A patch that mixes greasy helix faces with polar loops asks two things of a binder: cover the hydrocarbon, and leave no buried polar group without a partner. That is the problem posed here by an acetyltransferase family protein from Bacillota, and the binder is a nanobody. The structures and binding effects that follow all come from computation, with nothing measured at the bench.

The target sequence: MIYKVTKNEQLNTCLDIIHKSFQTVADDMNLTKENCPSHTAFMPLRKLQNQFENGNSMFLYEHVNAPVGYFSLSVNDDSAEINNLSVLPDYRHLGIGKELVSFAVDYCKKTLDLNKIKIGIVEENTVLKEWYKALGFVHTGTRKYEHLPFTVGFMELEL

The starting nanobody: QVQLVESGGGLVQAGGSLRLSCAASGSTSSIVAMGWYRQAPGKQRDFLAVIGSDGSTNYADSVKGRFTISRDNAKNTAYLQMNSLKVEDTAVYYCAAASLDDGGFSYWGQGTQVTVSS

Predicted complex (target, then binder):
């Protein structure tokens, strides 16, 4: 079951899922607070609070009475970006990530009446890029930021 | 679940060739991509090649023309043919896969060592 976050108190649960999910990604890439302090695995609570206060829609996935998955949407003009798609390591391989993306697509199309959904990924994670491609996303570009040890890849899906 | 087992690593002279294999087992019908990465000591894991379920391929510029990825769907196995090997190709080579069932997270093998001697 996927439900919208409506209370500030729920943000600690969201953050815990984000940290635990992205810690495995950071470990695979040898990223630490020292060499990549802006990595999602190290997201401070205040950043998540600011996103909530700015009106980002945040969602939790509940599995057998426990929240185990997360994502958020930030809306700009006629598009939304999926941010911080997360599934707790022990709950991977259950199709939860696909369910979260499918929900996000439906929500953006039917509830928000948007034309496009977007994502940013680590460009060097080519297998993840193929995963989104299999869900219908197309690669649209890249950007290298001075303070990141990786290239950001952009992908989008027309709704 | 998907399990990945790499094989075919070893010691090879510069200019030589080596073929790596990655056998996938488990829920293999849901695999949408298989790929190869490598990691030299003290460096980040580098992308080398990927092959999608539709047969499309993509390569890192550093290995384009020397390495070829392929797959045998009947065996659920991906291959990396490495030609014109250089000392700089010395690394642990990892197979990776993505499954639609995995929520956007990759499976990784344990890695196989490739050592290129001059």
């Amino acid at each position: 079951m996927i439900y919208k976050v409506t209370k500030n108190e729920q943000l600690n649960t969201c953050l815990d899922i984000i940290h635990k999910s992205f810690q495995t990604v950071a470990d695979d890439m040898n990223l630490t607070k020292e060499n990549c302090p802006s990595h999602t695995a190290f997201m401070p609570l205040r950043k998540l609070q600011n996103q909530f206060e700015n009106g980002n829609s945040m969602f939790l996935y509940e599995h057998v009475n426990a929240p185990v998955g997360y994502f958020s949407l930030s809306v700009n003009d006629d598009s939304a970006e999926i941010n911080n798609l997360s599934v707790l390591p022990d709950y991977r391989h259950l199709g939860i990530g696909k369910e979260l993306v499918s929900f996000a697509v439906d929500y953006c199309k039917k509830t928000l009446d948007l034309n496009k959904i977007k994502i940013g990924i680590v460009e060097e994670n080519t297998v993840l890029k193929e995963w989104y491609k299999a869900l219908g996303f197309v690669h649209t570009g890249t950007r290298k930021y001075e303070h990141l040890p990786f290239t950001v890849g952009f992908m989008e899906l027309e709704l | 679940q998907v399990q990945l087992v790499e094989s075919g690593g070893g010691l090879v002279q510069a200019g030589g060739s080596l073929r790596l294999s990655c056998a996938a087992s488990g829920s293999t019908s849901s695999i949408v991509a298989m790929g190869w990465y490598r990691q030299a000591p003290g460096k980040q894991r580098d992308f080398l090649a990927v092959i999608g379920s539709d047969g499309s391929t993509n390569y890192a510029d550093s290995v384009k023309g020397r390495f070829t990825i392929s797959r045998d769907n009947a065996k659920n196995t991906a291959y990396l043919q490495m030609n014109s090997l250089k000392v700089e190709d010395t690394a642990v080579y990892y197979c990776a896969a993505a499954s639609l069932d995995d929520g956007g997270f990759s499976y990784w093998g344990q890695g196989t060592q490739v050592t290129v001697s001059s």

Numbering runs sequentially along each chain, with no antibody scheme, and every mutation is in the nanobody. At the outset, its CDR3 loop reaches from the target's Val87, Arg92 and His93 across to the helix bearing Trp131. CDR1, CDR2 and the framework meet the target between Thr126 and Ala134.

Step one changes phenylalanine 105 to tyrosine and tyrosine 107 to methionine, both in CDR3, and the design ranks higher. Phe105 lies against the target's Val87 and Arg92. Tyrosine keeps those contacts, reaches Val25 and hydrogen-bonds to the Val87 backbone. Tyr107 only grazes the target's His93, and methionine finds no lasting partner. The new hydrogen bond is a plausible source of the gain, though the mutations are not separated. Both carry forward into the running best.

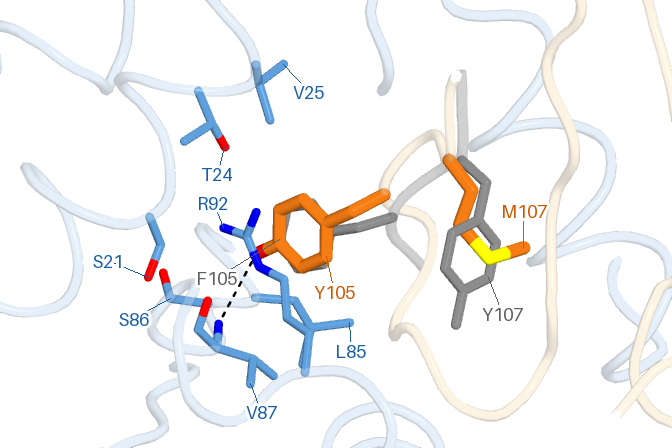
Phenylalanine 105 to tyrosine and tyrosine 107 to methionine, with old side chains gray, new ones orange, and target residues including Val25, Val87 and Arg92 blue. Each close-up shows one of several predicted models, with close polar atoms joined by dashes; the text counts only contacts that most of the models share.

Step two pairs alanine 98 to valine with tyrosine 105 to leucine, and ranks far lower. Ala98, in CDR3, normally rests against the target's Val127, so a branched side chain could crowd it, while leucine gives up tyrosine's ring and hydroxyl. The complex cannot be modelled reliably, and either mutation could be responsible.

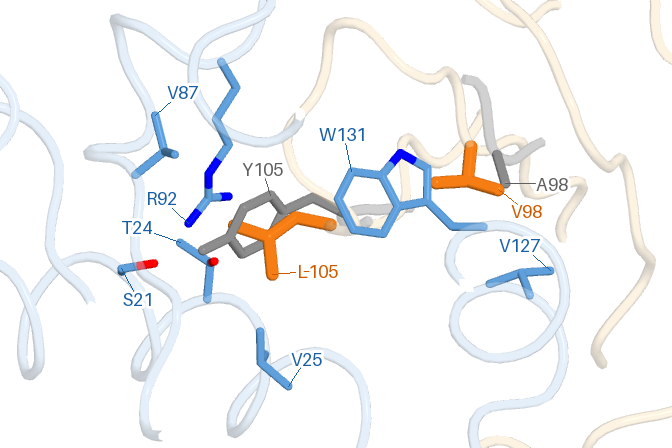
Alanine 98 to valine and tyrosine 105 to leucine, with target Val87, Arg92, Val127 and Trp131.

Glycine 103 to leucine, together with tyrosine 105 to phenylalanine, also ranks far lower, with no trustworthy binding geometry. Gly103 in CDR3 just brushes the target's Gly97 and Trp131. Since the starting design accommodates Phe105, suspicion falls on Leu103, although this step does not isolate it.

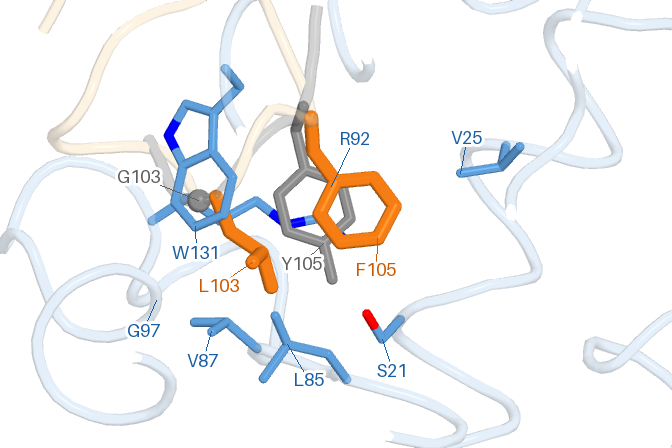
Glycine 103 to leucine and tyrosine 105 to phenylalanine, with target Val87, Gly97 and Trp131.

Next come leucine 100 to glycine and aspartate 102 to alanine, both in CDR3, and the result ranks lower. Leu100 covers the target's Leu135 and makes a backbone hydrogen bond to Trp131, whereas glycine only skims the surface. Ala102 trades aspartate's hydrogen bond to the target's His93 backbone for a backbone-to-backbone bond with Arg92. Lost hydrophobic cover, the missing carboxylate or both may account for the drop.

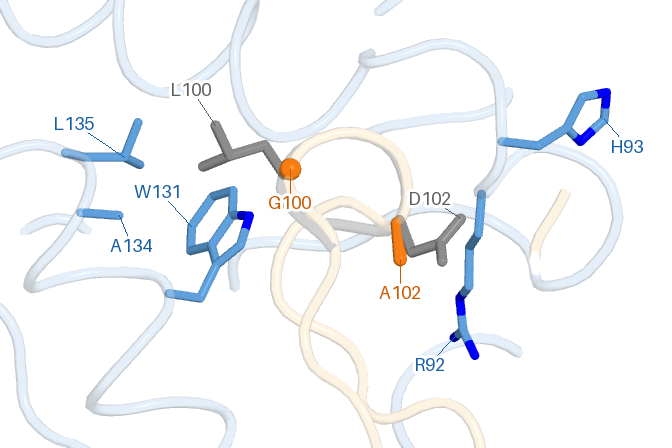
Leucine 100 to glycine and aspartate 102 to alanine, with target Arg92, His93, Trp131 and Leu135.

With glycine 103 to asparagine and tyrosine 105 to lysine, the design ranks far lower. Its placement is too uncertain to read contacts from. Asparagine adds bulk where there was none, and lysine brings a positive charge toward the target's Arg92, so both are suspects.

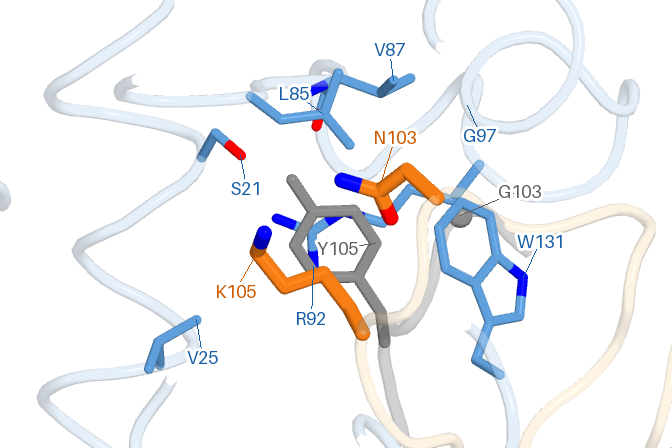
Glycine 103 to asparagine and tyrosine 105 to lysine, with target Val87, Arg92 and Trp131.

Step six, aspartate 101 to glutamate in CDR3, ranks about the same. Asp101 leans on the target's His93 and pairs its backbone with those of Leu94 and Gly95. Glutamate keeps the Gly95 bond and settles against that residue. Backbone bonding need not depend on side-chain length, which may explain the tolerance. The running best keeps aspartate.

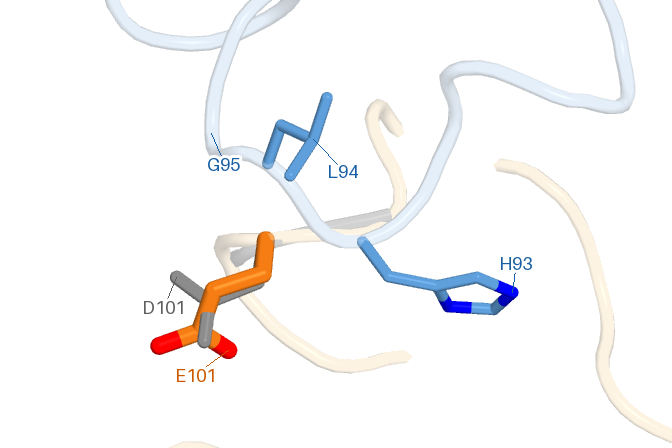
Aspartate 101 to glutamate, with target His93, Leu94 and Gly95.

Tyrosine 105 to methionine, on its own, ranks far lower. Where tyrosine nestles among the target's Val25, Val87 and Arg92, methionine yields no dependable complex. A greasy side chain seems insufficient here, perhaps because it lacks the flat ring and the hydroxyl.

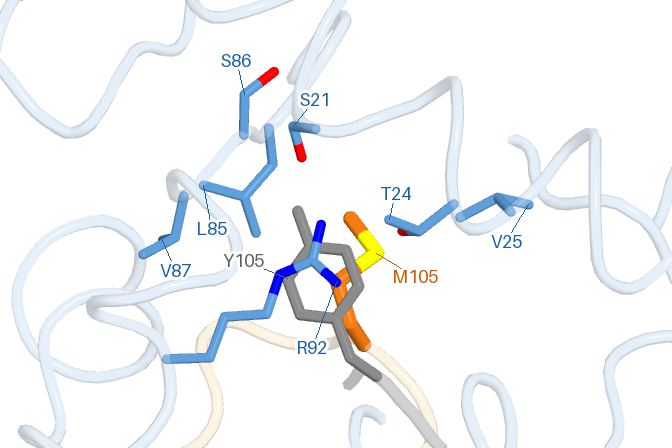
Tyrosine 105 to methionine, with target Val25, Val87 and Arg92.

Tyrosine 105 to lysine, now alone, likewise ranks far lower and leaves the binding mode unresolved. This mutation is enough to produce a drop like that of step five, so Asn103 remains unjudged. Charge repulsion may contribute, but the loss of the aromatic side chain is what lysine and methionine share.

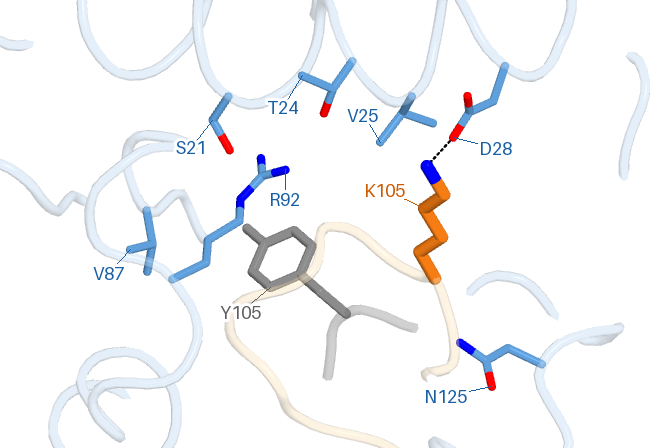
Tyrosine 105 to lysine, with target Val25, Asp28, Val87 and Arg92.

Step nine changes alanine 97 to glycine at the base of CDR3, and it ranks higher. Both residues make only glancing contact with the target's Val127, so local contacts do not explain the gain. Elsewhere, the nanobody's Arg45 gains a backbone hydrogen bond to Asn30 and its Val50 meets Thr126, while its Asp54 comes near the like-charged Glu130. Glycine may let the loop settle differently. It joins the running best.

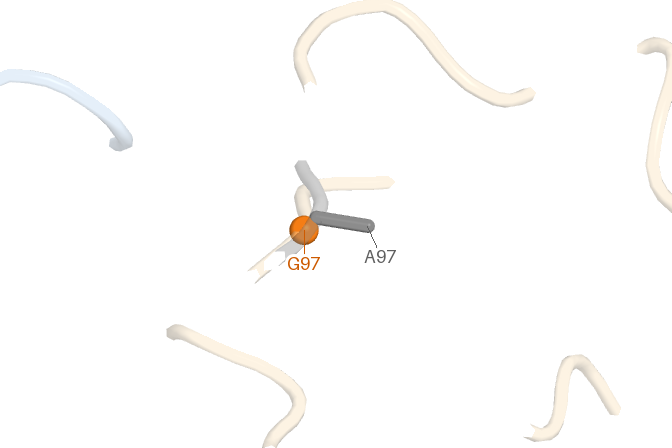
Alanine 97 to glycine, with no target residue near enough to draw.

Glycine 104 to leucine, in CDR3, ranks far higher. Glycine scarcely reaches the target's Val127, Leu128 and Trp131, while leucine fits against Leu85, Gly97 and Trp131, apparently filling a hydrophobic hollow. The nanobody's Ala33, Ala98 and Leu100 also gain contacts with Val127, Trp131 and Ala134, respectively. Its Arg45 loses the bond to Asn30, and its Asp54 and Ser56 lose polar links to Lys133, so the added burial seems to outweigh these. Leu104 carries forward.

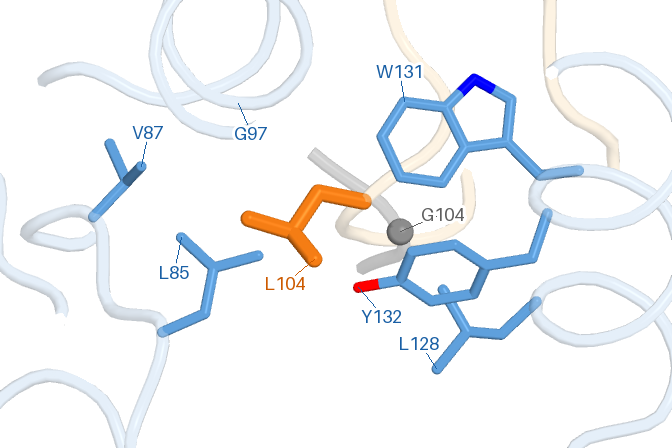
Glycine 104 to leucine, with target Leu85, Gly97, Leu128 and Trp131.

On this new background, aspartate 101 to glutamate again leaves the rank essentially unchanged. Asp101 now forms a salt bridge with the target's Lys98, which glutamate reduces to a faint contact. That bridge appears to add little, though Leu100 regaining contact with the target's Leu135 may offset its loss. Aspartate stays.

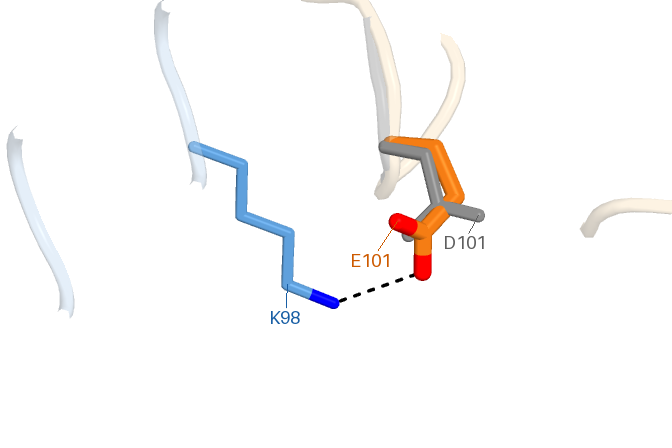
Aspartate 101 to glutamate, with target Lys98.

Glycine 35 to methionine, in CDR1, ranks far lower. Glycine hardly meets the target's Val127, while methionine presses against both Thr126 and Val127. But the nanobody's Tyr37 loses its hydrogen bond to Thr126, and its Ala33 and Ala98 part from Val127 and Trp131. The extra bulk probably props apart surfaces that already fit.

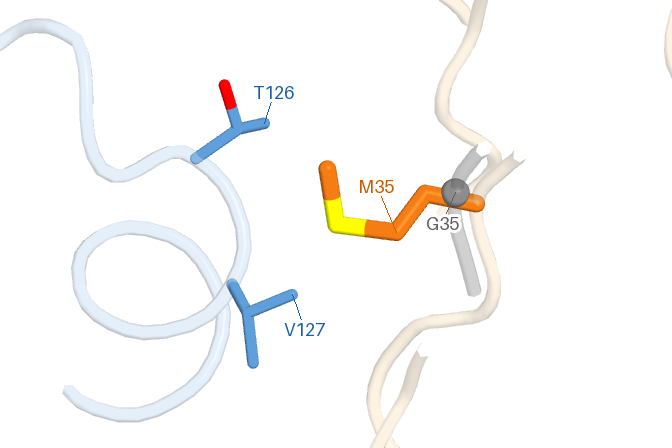
Glycine 35 to methionine, with target Thr126 and Val127.

Combining glycine 97 to alanine with glycine 103 to leucine sends the design far lower, with no credible docked arrangement. Both glycines touch the target only lightly, one at Val127 and the other at Leu128 and Trp131. Earlier designs accommodate Ala97, so Leu103 is again the likelier culprit, perhaps because the loop needs glycine's flexibility there.

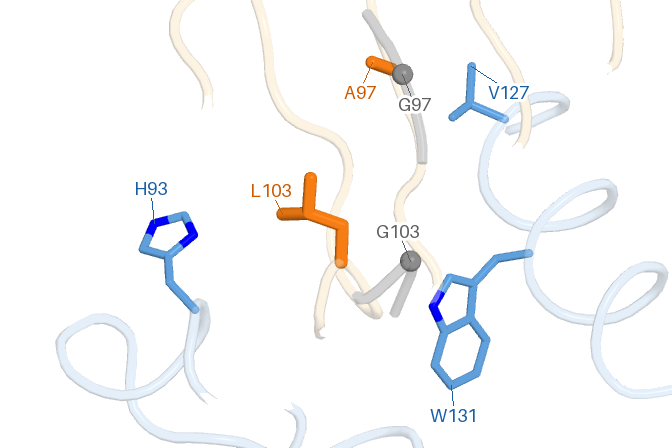
Glycine 97 to alanine and glycine 103 to leucine, with target His93, Val127 and Trp131.

Step fourteen, aspartate 101 to tryptophan, ranks far lower. The salt bridge to the target's Lys98 disappears, tryptophan finds no stable contact, and the nanobody shifts position. Its Gln1, Ala98 and Asp102 lose contacts with His93, Trp131 and Leu94, respectively. Since glutamate loses the same bridge harmlessly, the large, uncharged ring is the more probable cause.

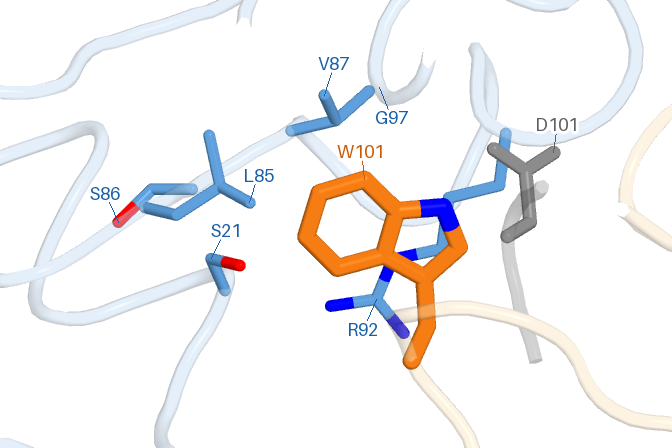
Aspartate 101 to tryptophan, with the old binder overlaid on the new pose and target Leu85, Val87, Arg92 and Gly97 drawn.

Serine 56 to asparagine, in CDR2, ranks about level. Serine only brushes the target's Glu130, and asparagine makes no persistent contact, as expected of a position at the rim. The running best retains serine.

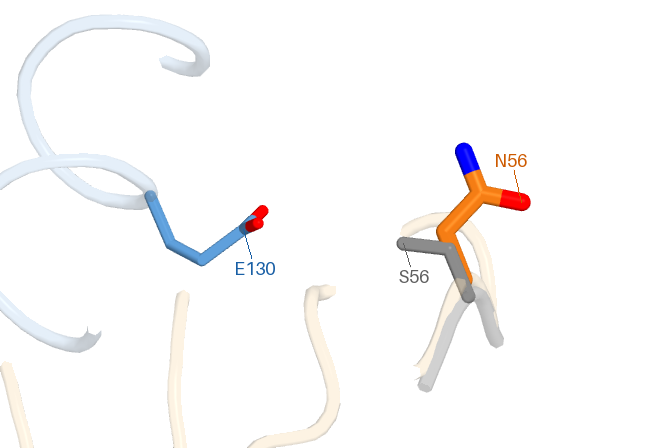
Serine 56 to asparagine, with target Glu130.

Methionine 107 to leucine makes no real difference to the rank. Met107 by now rests against the target's His93, and leucine does the same, suggesting that either medium-sized hydrophobic side chain serves. Methionine is kept.

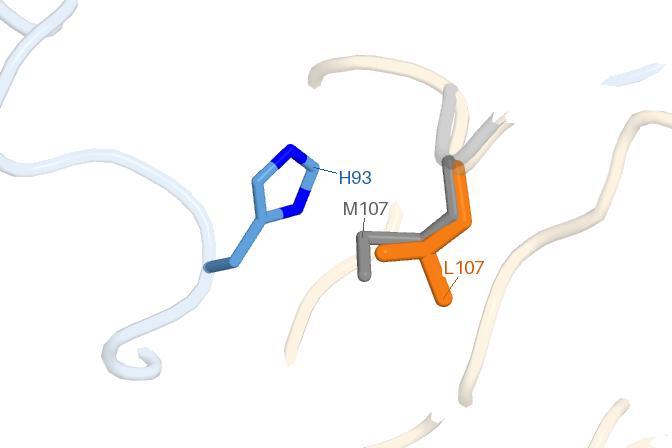
Methionine 107 to leucine, with target His93.

The overall best is the design from step ten, carrying Gly97, Leu104, Tyr105 and Met107. It ranks far higher than the start, and its interface is predicted with confidence.

Its sequence: QVQLVESGGGLVQAGGSLRLSCAASGSTSSIVAMGWYRQAPGKQRDFLAVIGSDGSTNYADSVKGRFTISRDNAKNTAYLQMNSLKVEDTAVYYCAGASLDDGLYSMWGQGTQVTVSS

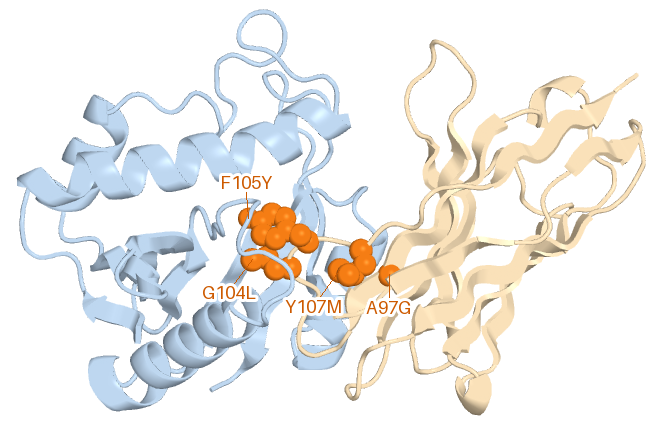
The whole final complex, with the target pale blue, the binder pale orange and side chains that differ from the start as orange spheres.

The predictions favor a binder whose CDR3 carries the interface through two neighboring side chains. Position 104 wants a hydrophobic group such as leucine, set among the target's Leu85, Gly97 and Trp131. Position 105 wants an aromatic ring against Val87 and Arg92, preferably tyrosine, which can bond to the Val87 backbone. Around them, the favored design keeps Leu100 on the Trp131 helix, Asp102 bonded to the backbone from His93 to Gly95, and Tyr37 bonded to Thr126. Position 101 accepts either acid, 107 takes methionine or leucine, and 56 takes serine or asparagine.

Small residues appear to matter too: glycine is favored at binder positions 35 and 97, and is the safer choice at 103, though never tested there alone. The predictions argue against methionine or lysine at 105, tryptophan at 101, and added bulk where the nanobody already sits snugly over the target's Thr126 and Val127.